# Editing a minibinder against FolD

The target is bifunctional protein FolD from Phocaeicola vulgatus.

Target sequence: MQLIDGKAISELVKQEIAAEVAGIVAKGGKRPHLAAILVGHDGGSETYVAAKVKACEVCGFKSSLIRYEADVTEEELLAKVRELNEDADVDGFIVQLPLPKHISEQKVIETIDYRKDVDGFHPINVGRMSIGLPCYVSATPNGILELLKRYHIETQGKKCVVLGRSNIVGKPMASLMMQKAYPGDATVTVCHSRSKDLVKECQEADIIIAALGQPNFVKAEMVKEGAVVIDVGTTRVPDATKKSGFKLTGDVKFDEVAPKCSYITPVPGGVGPMTIVSLMKNTLLAGKKAIYK

Starting binder sequence: GTKTIRVEFDLDIYGVIDDILDQVDALPEGDILLVPADELDFEFNLVVREIAALGKYVVIPFKRDGTNVIRLRRKTPSDN

Predicted structure:
Amino acid sequence: MQLIDGKAISELVKQEIAAEVAGIVAKGGKRPHLAAILVGHDGGSETYVAAKVKACEVCGFKSSLIRYEADVTEEELLAKVRELNEDADVDGFIVQLPLPKHISEQKVIETIDYRKDVDGFHPINVGRMSIGLPCYVSATPNGILELLKRYHIETQGKKCVVLGRSNIVGKPMASLMMQKAYPGDATVTVCHSRSKDLVKECQEADIIIAALGQPNFVKAEMVKEGAVVIDVGTTRVPDATKKSGFKLTGDVKFDEVAPKCSYITPVPGGVGPMTIVSLMKNTLLAGKKAIYK
Amino acid sequence: GTKTIRVEFDLDIYGVIDDILDQVDALPEGDILLVPADELDFEFNLVVREIAALGKYVVIPFKRDGTNVIRLRRKTPSDN
Repeated sequence: MQLIDGKAISELVKQEIAAEVAGIVAKGGKRPHLAAILVGHDGGSETYVAAKVKACEVCGFKSSLIRYEADVTEEELLAKVRELNEDADVDGFIVQLPLPKHISEQKVIETIDYRKDVDGFHPINVGRMSIGLPCYVSATPNGILELLKRYHIETQGKKCVVLGRSNIVGKPMASLMMQKAYPGDATVTVCHSRSKDLVKECQEADIIIAALGQPNFVKAEMVKEGAVVIDVGTTRVPDATKKSGFKLTGDVKFDEVAPKCSYITPVPGGVGPMTIVSLMKNTLLAGKKAIYK
Repeated sequence: GTKTIRVEFDLDIYGVIDDILDQVDALPEGDILLVPADELDFEFNLVVREIAALGKYVVIPFKRDGTNVIRLRRKTPSDN
């Protein structure tokens, strides 16, 4: 069993990006600029935005953070989004989800100019990804692909089971893993709560991507010897043995599944750090005008 | 006495908090842990809030030379 060390890979990739940015700046090019909008004080959202801002510093990007209290109106937020769309200095920007219930997330996403949508949530980028056109691929699926690539994990002709059918992970992963490329060329099965033989599908899988948001859902009986297991889950679970009272738990019961695997991601330190790096990669592409002009 | 430790905050914020609390819990009663954190104000404030919410510690955030610092000790019966 080999651990897929997403923290280590993320540091390596950020150094590669930093070197490229330094080269751009040394030749008189513009430093890529990422803006982020953070609404409210959700602890998970704050943690992710902090990581994104710090990663911008490591990569040598210009970073702008715009904060609102949770009571910001949808109208005011959309006005800021349109302002960032028009700001020629901003190469890409994000609106950290989730948003308060009074704000339509879909309306915000669709208002973001898809050419600056470095989170890859805009339907145009999702559609372009699905048909193999240049686009911004969302952070989590893109980060998973980077891990598979860096660890040289064979995917061609493999059975890949995706657990979960979300717009942000499950659906993109299904599209990306079946594409004519590496990573890719897999036979993909998407399973969810309505699937009848989910356990059997997992037992047959060469690669399992667990993205259900259900702590410890994937257990040893569901995993065959030598499988690759990618744990996307990050759930705050009460834990009386921790002084903080909580721990982050993935969708995979790690202690019993890991011994069976050829490769497995941990939680924390697996997919999570790679989501940050993927945003940095998209921001670099945006700054270089590599995807859109 | 007073002990100073440096801690880098990361995505595993509960692990960060656990490490800080292990350190202050290891000190003699009444001793102070100082945690300078060259971190963004809002992430620093998140950690402060989470520790304070446990109800077992006296937590005083302050700035020293532009750097965020947590001053931390265990609560005693007299603090209640």

Nothing here is measured in a laboratory: every structure and every outcome is a computed prediction.

## The binder's two helices

Variant 1 tries F42M and E43V in the binder's second helix, and predicted binding rises over the starting design. Binder F42 originally lies against target L38, E46, V49, A50, L65 and R67; the more flexible methionine settles against V49, A50, V53 and L65. Binder E43 gives up a salt bridge to target K54, and the valine only grazes E46, T47 and A50.

Nearby, binder F9 trades a backbone hydrogen bond to target K54 for packing on T47, A50 and A51. Nonpolar side chains may suit this alanine-bearing face of the target helix, but neither edit can be credited alone. Both are carried forward in the running best.

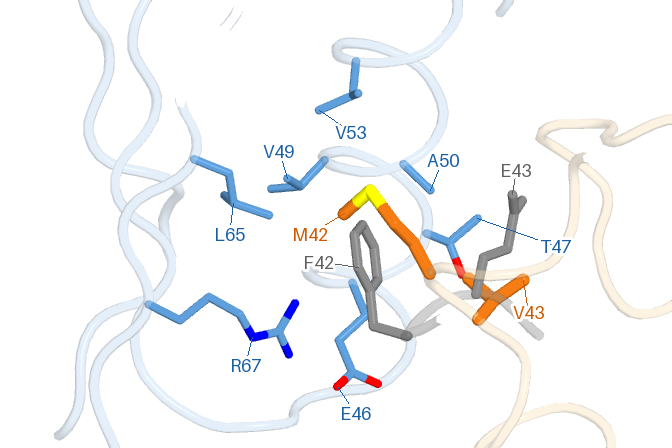
F42M and E43V, with old side chains in gray, new ones in orange, and target residues including E46, V49, A50, V53 and L65 in blue. The close-ups each come from a single predicted structure, whose polar contacts are dashed; a bond that most other predictions lack is treated as absent in the text.

Variant 2, D25I in the first helix, reads as a large loss for predicted binding. Binder D25 forms a salt bridge with target K243, and with isoleucine in its place the binder cannot be positioned reliably. A plausible reason is that a hydrocarbon side chain offers nothing to the lysine's positive charge. D25 stays.

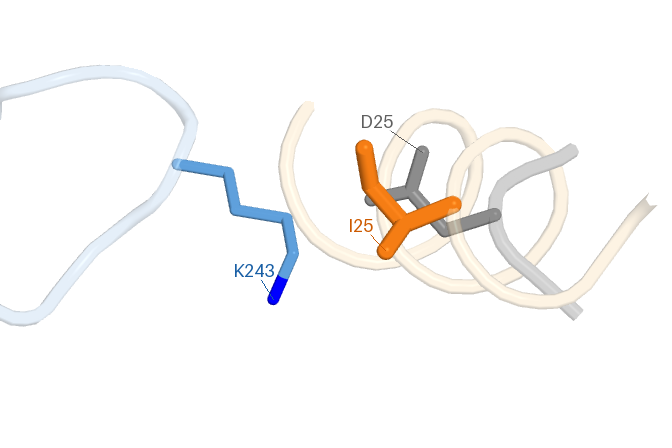
The binder edit D25I beside target K243.

Variant 3, Y14R, is compared with the running best, and its predicted binding is judged far worse. From the first helix, binder Y14 hydrogen-bonds to target R236 and rests against R236, S244 and F246. The variant yields no dependable structure of the complex, so the explanation is an inference: arginine removes the aromatic ring and brings a positive charge close to another arginine. The edit is dropped.

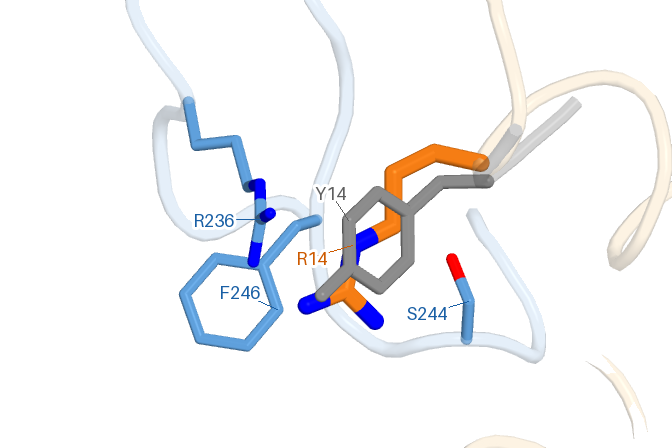
Y14R with target R236, S244 and F246.

Introduce M42A and L46E, as variant 4 does, and the result is a steep decline in modelled binding. In the running best, binder M42 covers target V49, A50, V53 and L65, while binder L46, a helical turn away, touches target G43. The new contacts are uncertain. Alanine probably leaves the nonpolar patch uncovered, and glutamate may be repelled by target E46, but the two effects cannot be separated. Neither edit is kept.

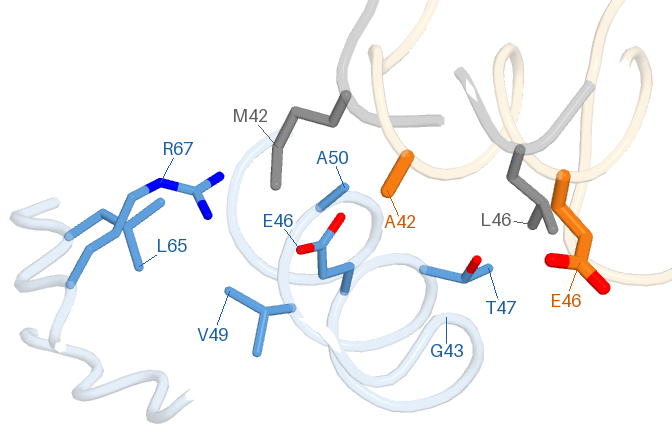
M42A and L46E facing target residues including G43, E46, V49, A50 and L65.

Variant 5 tries D22Q in the first helix, and predicted binding holds steady. Glutamine loses the aspartate's salt bridge to target K243 but still leans against that lysine. This charge appears dispensable, perhaps because binder D25 remains available to pair with K243. With no clear gain, the running best retains D22.

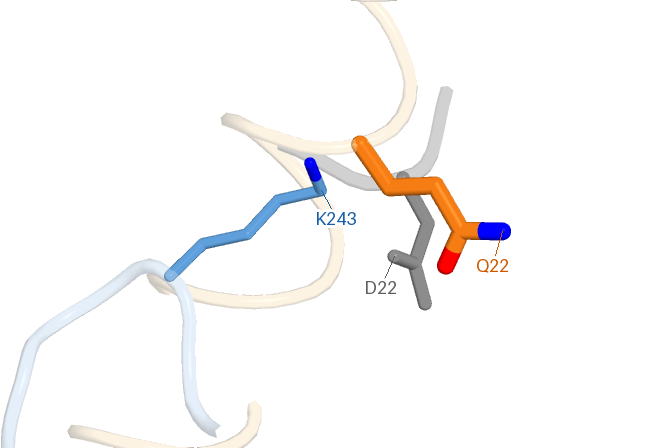
The binder edit D22Q next to target K243.

## Contacts with the target's helix and lysine-rich loop

In variant 6, F9Y with L21M amounts to a large loss for predicted binding. Binder F9 sits in a loop against target T47, A50 and A51, and binder L21 lies along target K243. After the edits, no trustworthy binding arrangement emerges. The added hydroxyl may be hard to accommodate against the alanines, or methionine may support the lysine less well than leucine. Both edits are discarded.

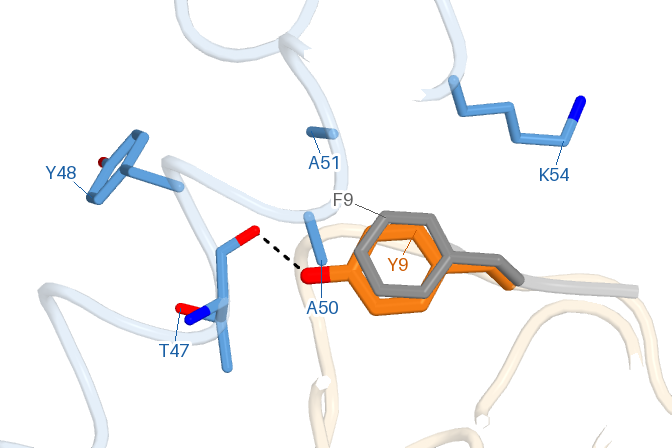
F9Y with target T47, Y48, A50, A51 and K54.

Set against the running best, variant 7, R49K, is judged equivalent in predicted binding. Binder R49, in the second helix, forms a salt bridge with target E46 in the starting design but only brushes it in the running best. Lysine makes no lasting target contact, while binder V43 now packs against target E46. An already marginal contact seems cheap to lose, and the running best is unchanged.

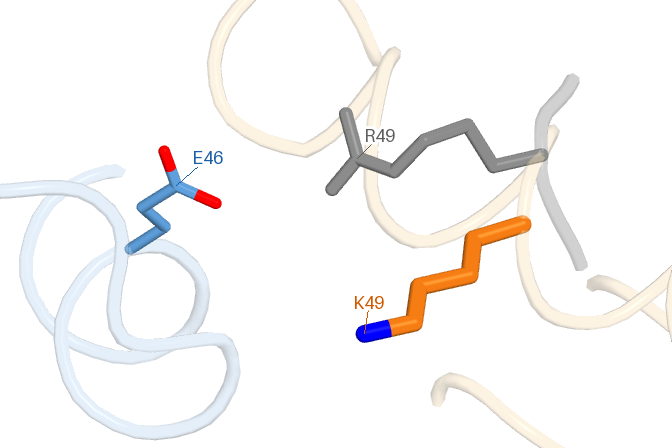
The binder edit R49K near target E46.

Make the edits I17K and L21E, and variant 8 shows a sharp decline in expected binding. These first-helix residues normally rest on a target loop, I17 on S244 and L21 on K243. The variant cannot be placed with confidence. Although glutamate could in principle pair with K243, a lysine also has a hydrocarbon stem that leucine can cover. Losing such packing, or adding a positive charge near the target's lysines, may explain the result. Neither edit goes forward.

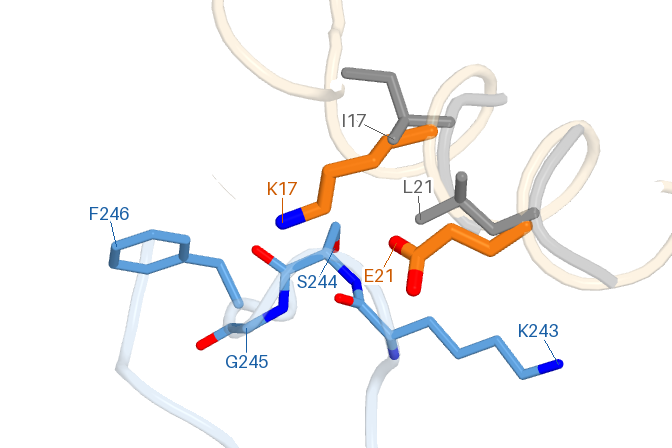
I17K and L21E, laid onto the earlier design's pose, with target K243, S244, G245 and F246.

Variant 9 tries M42G and V43Q, and computed binding drops steeply. Binder M42 supplies packing against target V49, A50, V53 and L65, whereas V43 makes only glancing contact; where their replacements would sit is unresolved. Glycine removes the side chain and tends to destabilize helices. As with variant 4, the result fits a need for nonpolar bulk at binder position 42, though a second edit again clouds the attribution. Both edits are set aside.

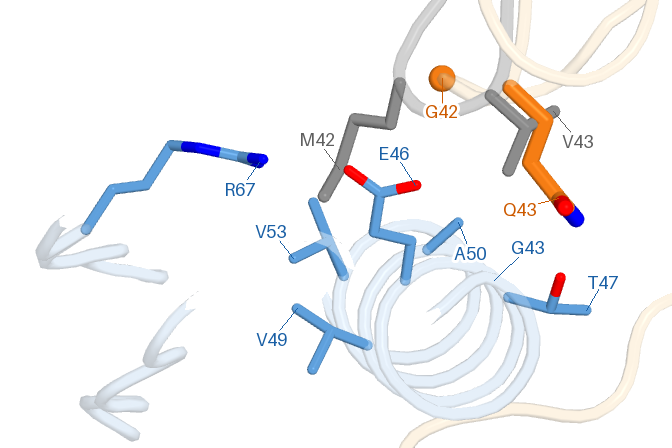
M42G and V43Q, superimposed on the earlier design's pose, with target residues including E46, T47, V49, A50 and V53.

## The loop before the first helix and its surroundings

Variant 10, D12W, comes out as a gain for predicted binding. In the binder loop preceding the first helix, D12 touches target L248 and P268, nonpolar residues that offer its charge no partner. Tryptophan reaches across target R236, F246, K247 and L248. Its broad ring probably suits this strand surface by covering both hydrophobic groups and the stems of basic side chains. Binder D18 stops packing on target K242, and binder V43 gains packing on target E46. D12W joins the running best.

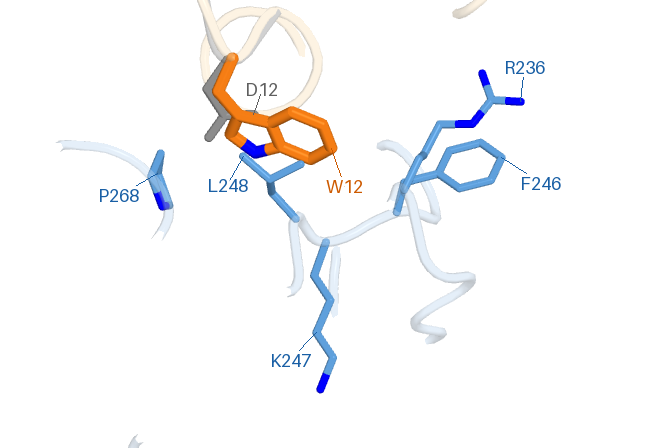
D12W with target R236, F246, K247, L248 and P268.

Variant 11 combines L11F and Y14W, and its modelled binding is judged far worse than that of the running best. Binder L11 contacts target T47 and Y48; phenylalanine keeps Y48 but exchanges T47 for G272. Binder W14 still lies against target R236, S244 and F246, yet lacks the tyrosine's hydrogen bond to R236 and the backbone hydrogen bond to S244. Those lost bonds are a reasonable explanation, although L11F may contribute. L11 and Y14 remain.

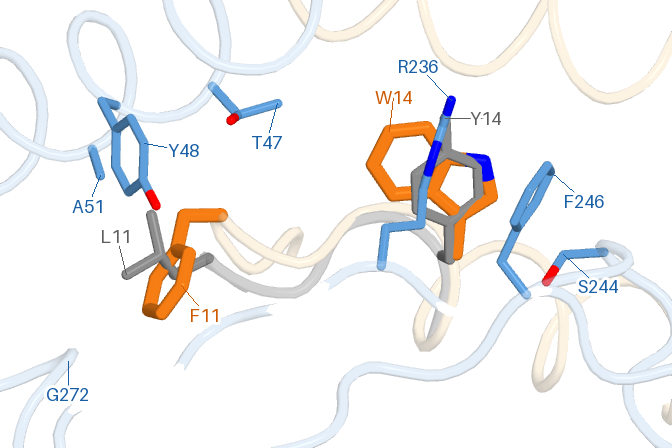
L11F and Y14W among target residues including T47, Y48, R236, S244, F246 and G272.

Introduce Y14T and L54I in variant 12, and a large decline in predicted binding follows. Both original binder residues touch target S244, L54 doing so from the second helix, and the variant has no reliable placement. Threonine retains a hydroxyl but is probably too short to reproduce the tyrosine's reach to target R236 and F246. The isoleucine's share is unknown, and neither edit is adopted.

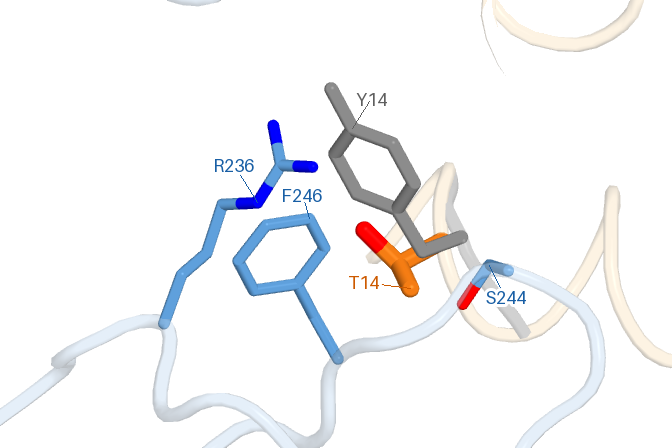
Y14T beside target R236, S244 and F246.

Variant 13 tries L11F with V43I, and binding falls sharply in the prediction. Binder L11 meets target T47 and Y48, and binder V43 meets target E46 and T47, so both edits add bulk against the same helix. No convincing complex results, leaving crowding as a conjecture. L11F has now appeared in two poorly performing variants, which casts suspicion on it without isolating it. The running best stands.

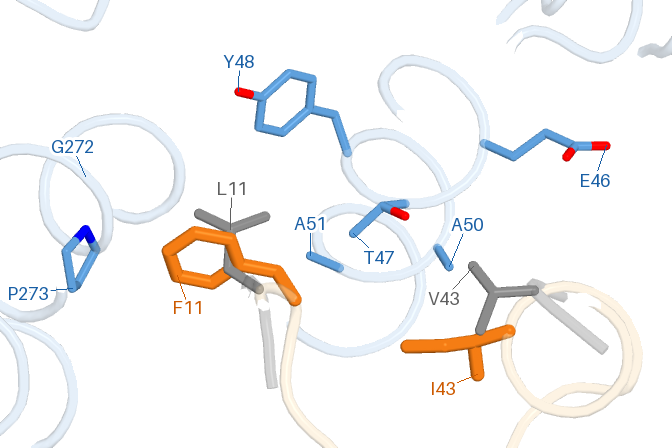
L11F and V43I with target residues including E46, T47, Y48, A50 and G272.

## The target's nonpolar patches and the binder's adjoining loops

Variant 14 restores two starting residues through W12D and M42F, and counts as a loss for predicted binding. Aspartate touches target L248 and P268, giving up the tryptophan's contacts with R236, F246 and K247. Phenylalanine gains target L38 and E46 but loses V49 and V53. Elsewhere, binder F9 loses its packing on the target helix, while binder L40 picks up A50 and V53. Undoing D12W could account for the decline, so the result does not establish that methionine beats phenylalanine. W12 and M42 are retained.

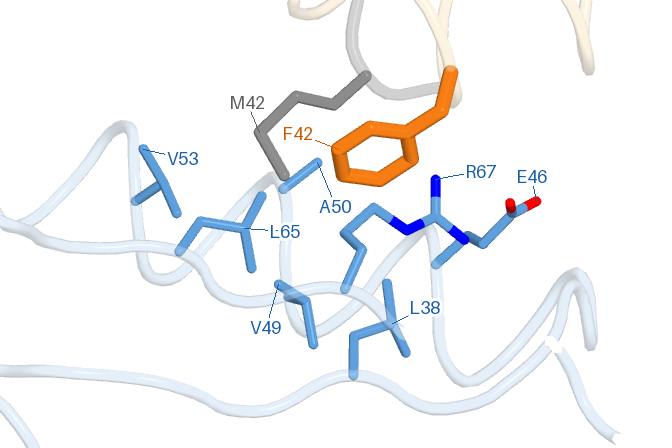
M42F with target L38, E46, V49, A50, V53, L65 and R67.

Variant 15, carrying P36I and D38N, is weighed against the running best, and its predicted binding is judged better. Binder position 36, in the second strand, has no stable target contact before or after the edit. Position 38, in the following loop, goes from no stable contact to a faint one with target K54.

Direct contacts therefore do not explain the gain. The edits may act through the binder's own shape, since isoleucine generally suits a strand better than proline. Other contacts do shift: binder L11 gains target I276, L40 gains V53 and M42 gains L38, while binder F9 loses T47, A50 and A51. Both edits enter the running best, their separate contributions unknown.

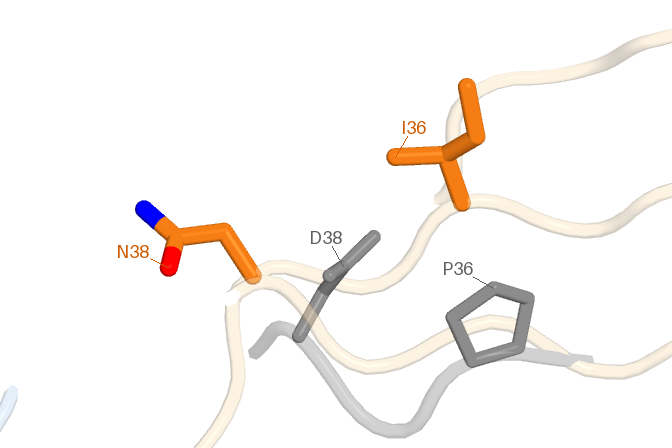
P36I and D38N on the binder, with no target residue near enough to be drawn.

Introduce M42W, and variant 16 gives a steep decline in computed binding. Binder M42 now nestles among target L38, E46, V49, A50, L65 and R67, whereas the tryptophan variant finds no well-defined fit. Because this edit stands alone, the loss belongs to it. The rigid double ring is probably too large for a site that accepts methionine or phenylalanine. M42 stays.

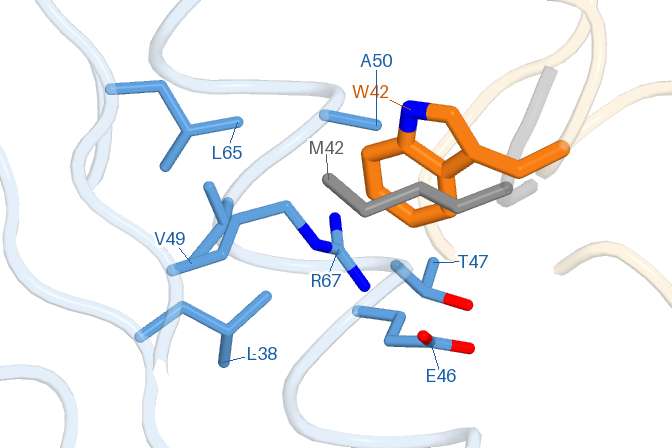
M42W amid target residues including L38, E46, V49, A50, L65 and R67.

Variant 17 tries W12D with L46V, and predicted binding drops a long way. Aspartate again keeps target L248 and P268 while surrendering R236, F246 and K247. Binder V46 preserves the leucine's contact with target G43 and adds target E46. Among other shifts, binder Y14 loses its backbone hydrogen bond to target S244, and binder M42 loses target L38. Removing the tryptophan probably explains part of the drop, and the valine, less favorable in a helix, may add to it. Neither edit is kept.

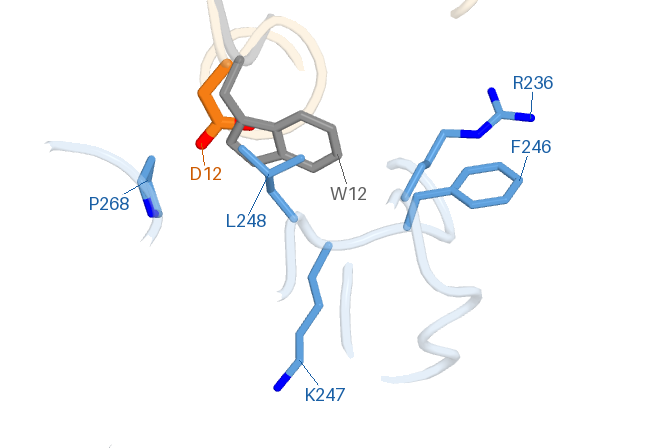
W12D with target R236, F246, K247, L248 and P268.

## The whole interface

The overall best is variant 15, which carries D12W, P36I, D38N, F42M and E43V. Its predicted binding is far better than that of the starting design, and its interface is modelled with confidence.

Final binder sequence: GTKTIRVEFDLWIYGVIDDILDQVDALPEGDILLVIANELDMVFNLVVREIAALGKYVVIPFKRDGTNVIRLRRKTPSDN

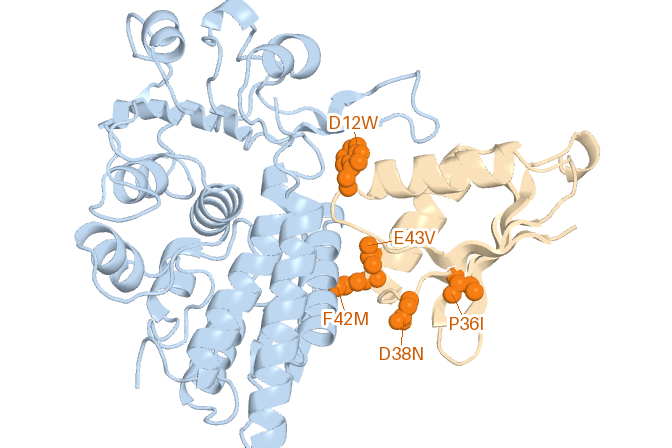
The final complex, with the target in pale blue, the binder in pale orange and side chains that differ from the start as orange spheres.

Against the target surface around R236, F246 and L248, the predictions favor aromatic binder residues: tryptophan at position 12 for broad coverage, and tyrosine at 14 for packing and hydrogen bonding. At the target's K243 and S244 loop, they favor aspartate at binder position 25. The best design also keeps nonpolar I17 and L21 and hydrogen-bonding D18 there, while position 22 tolerates glutamine.

Along the target helix around A50, the predictions favor moderately sized nonpolar side chains, as in binder L11, M42, V43 and L46, supported by the I36 and N38 pair. Most of that evidence comes from combined edits. Binder D10 and E39 form salt bridges with target K7 and K54, respectively, but their importance is untested.

The clearest things to avoid, by prediction, are arginine at binder position 14, isoleucine at 25 and tryptophan at 42. Paired edits also caution against shrinking position 42, enlarging 11, or placing charges at 17, 21 and 46.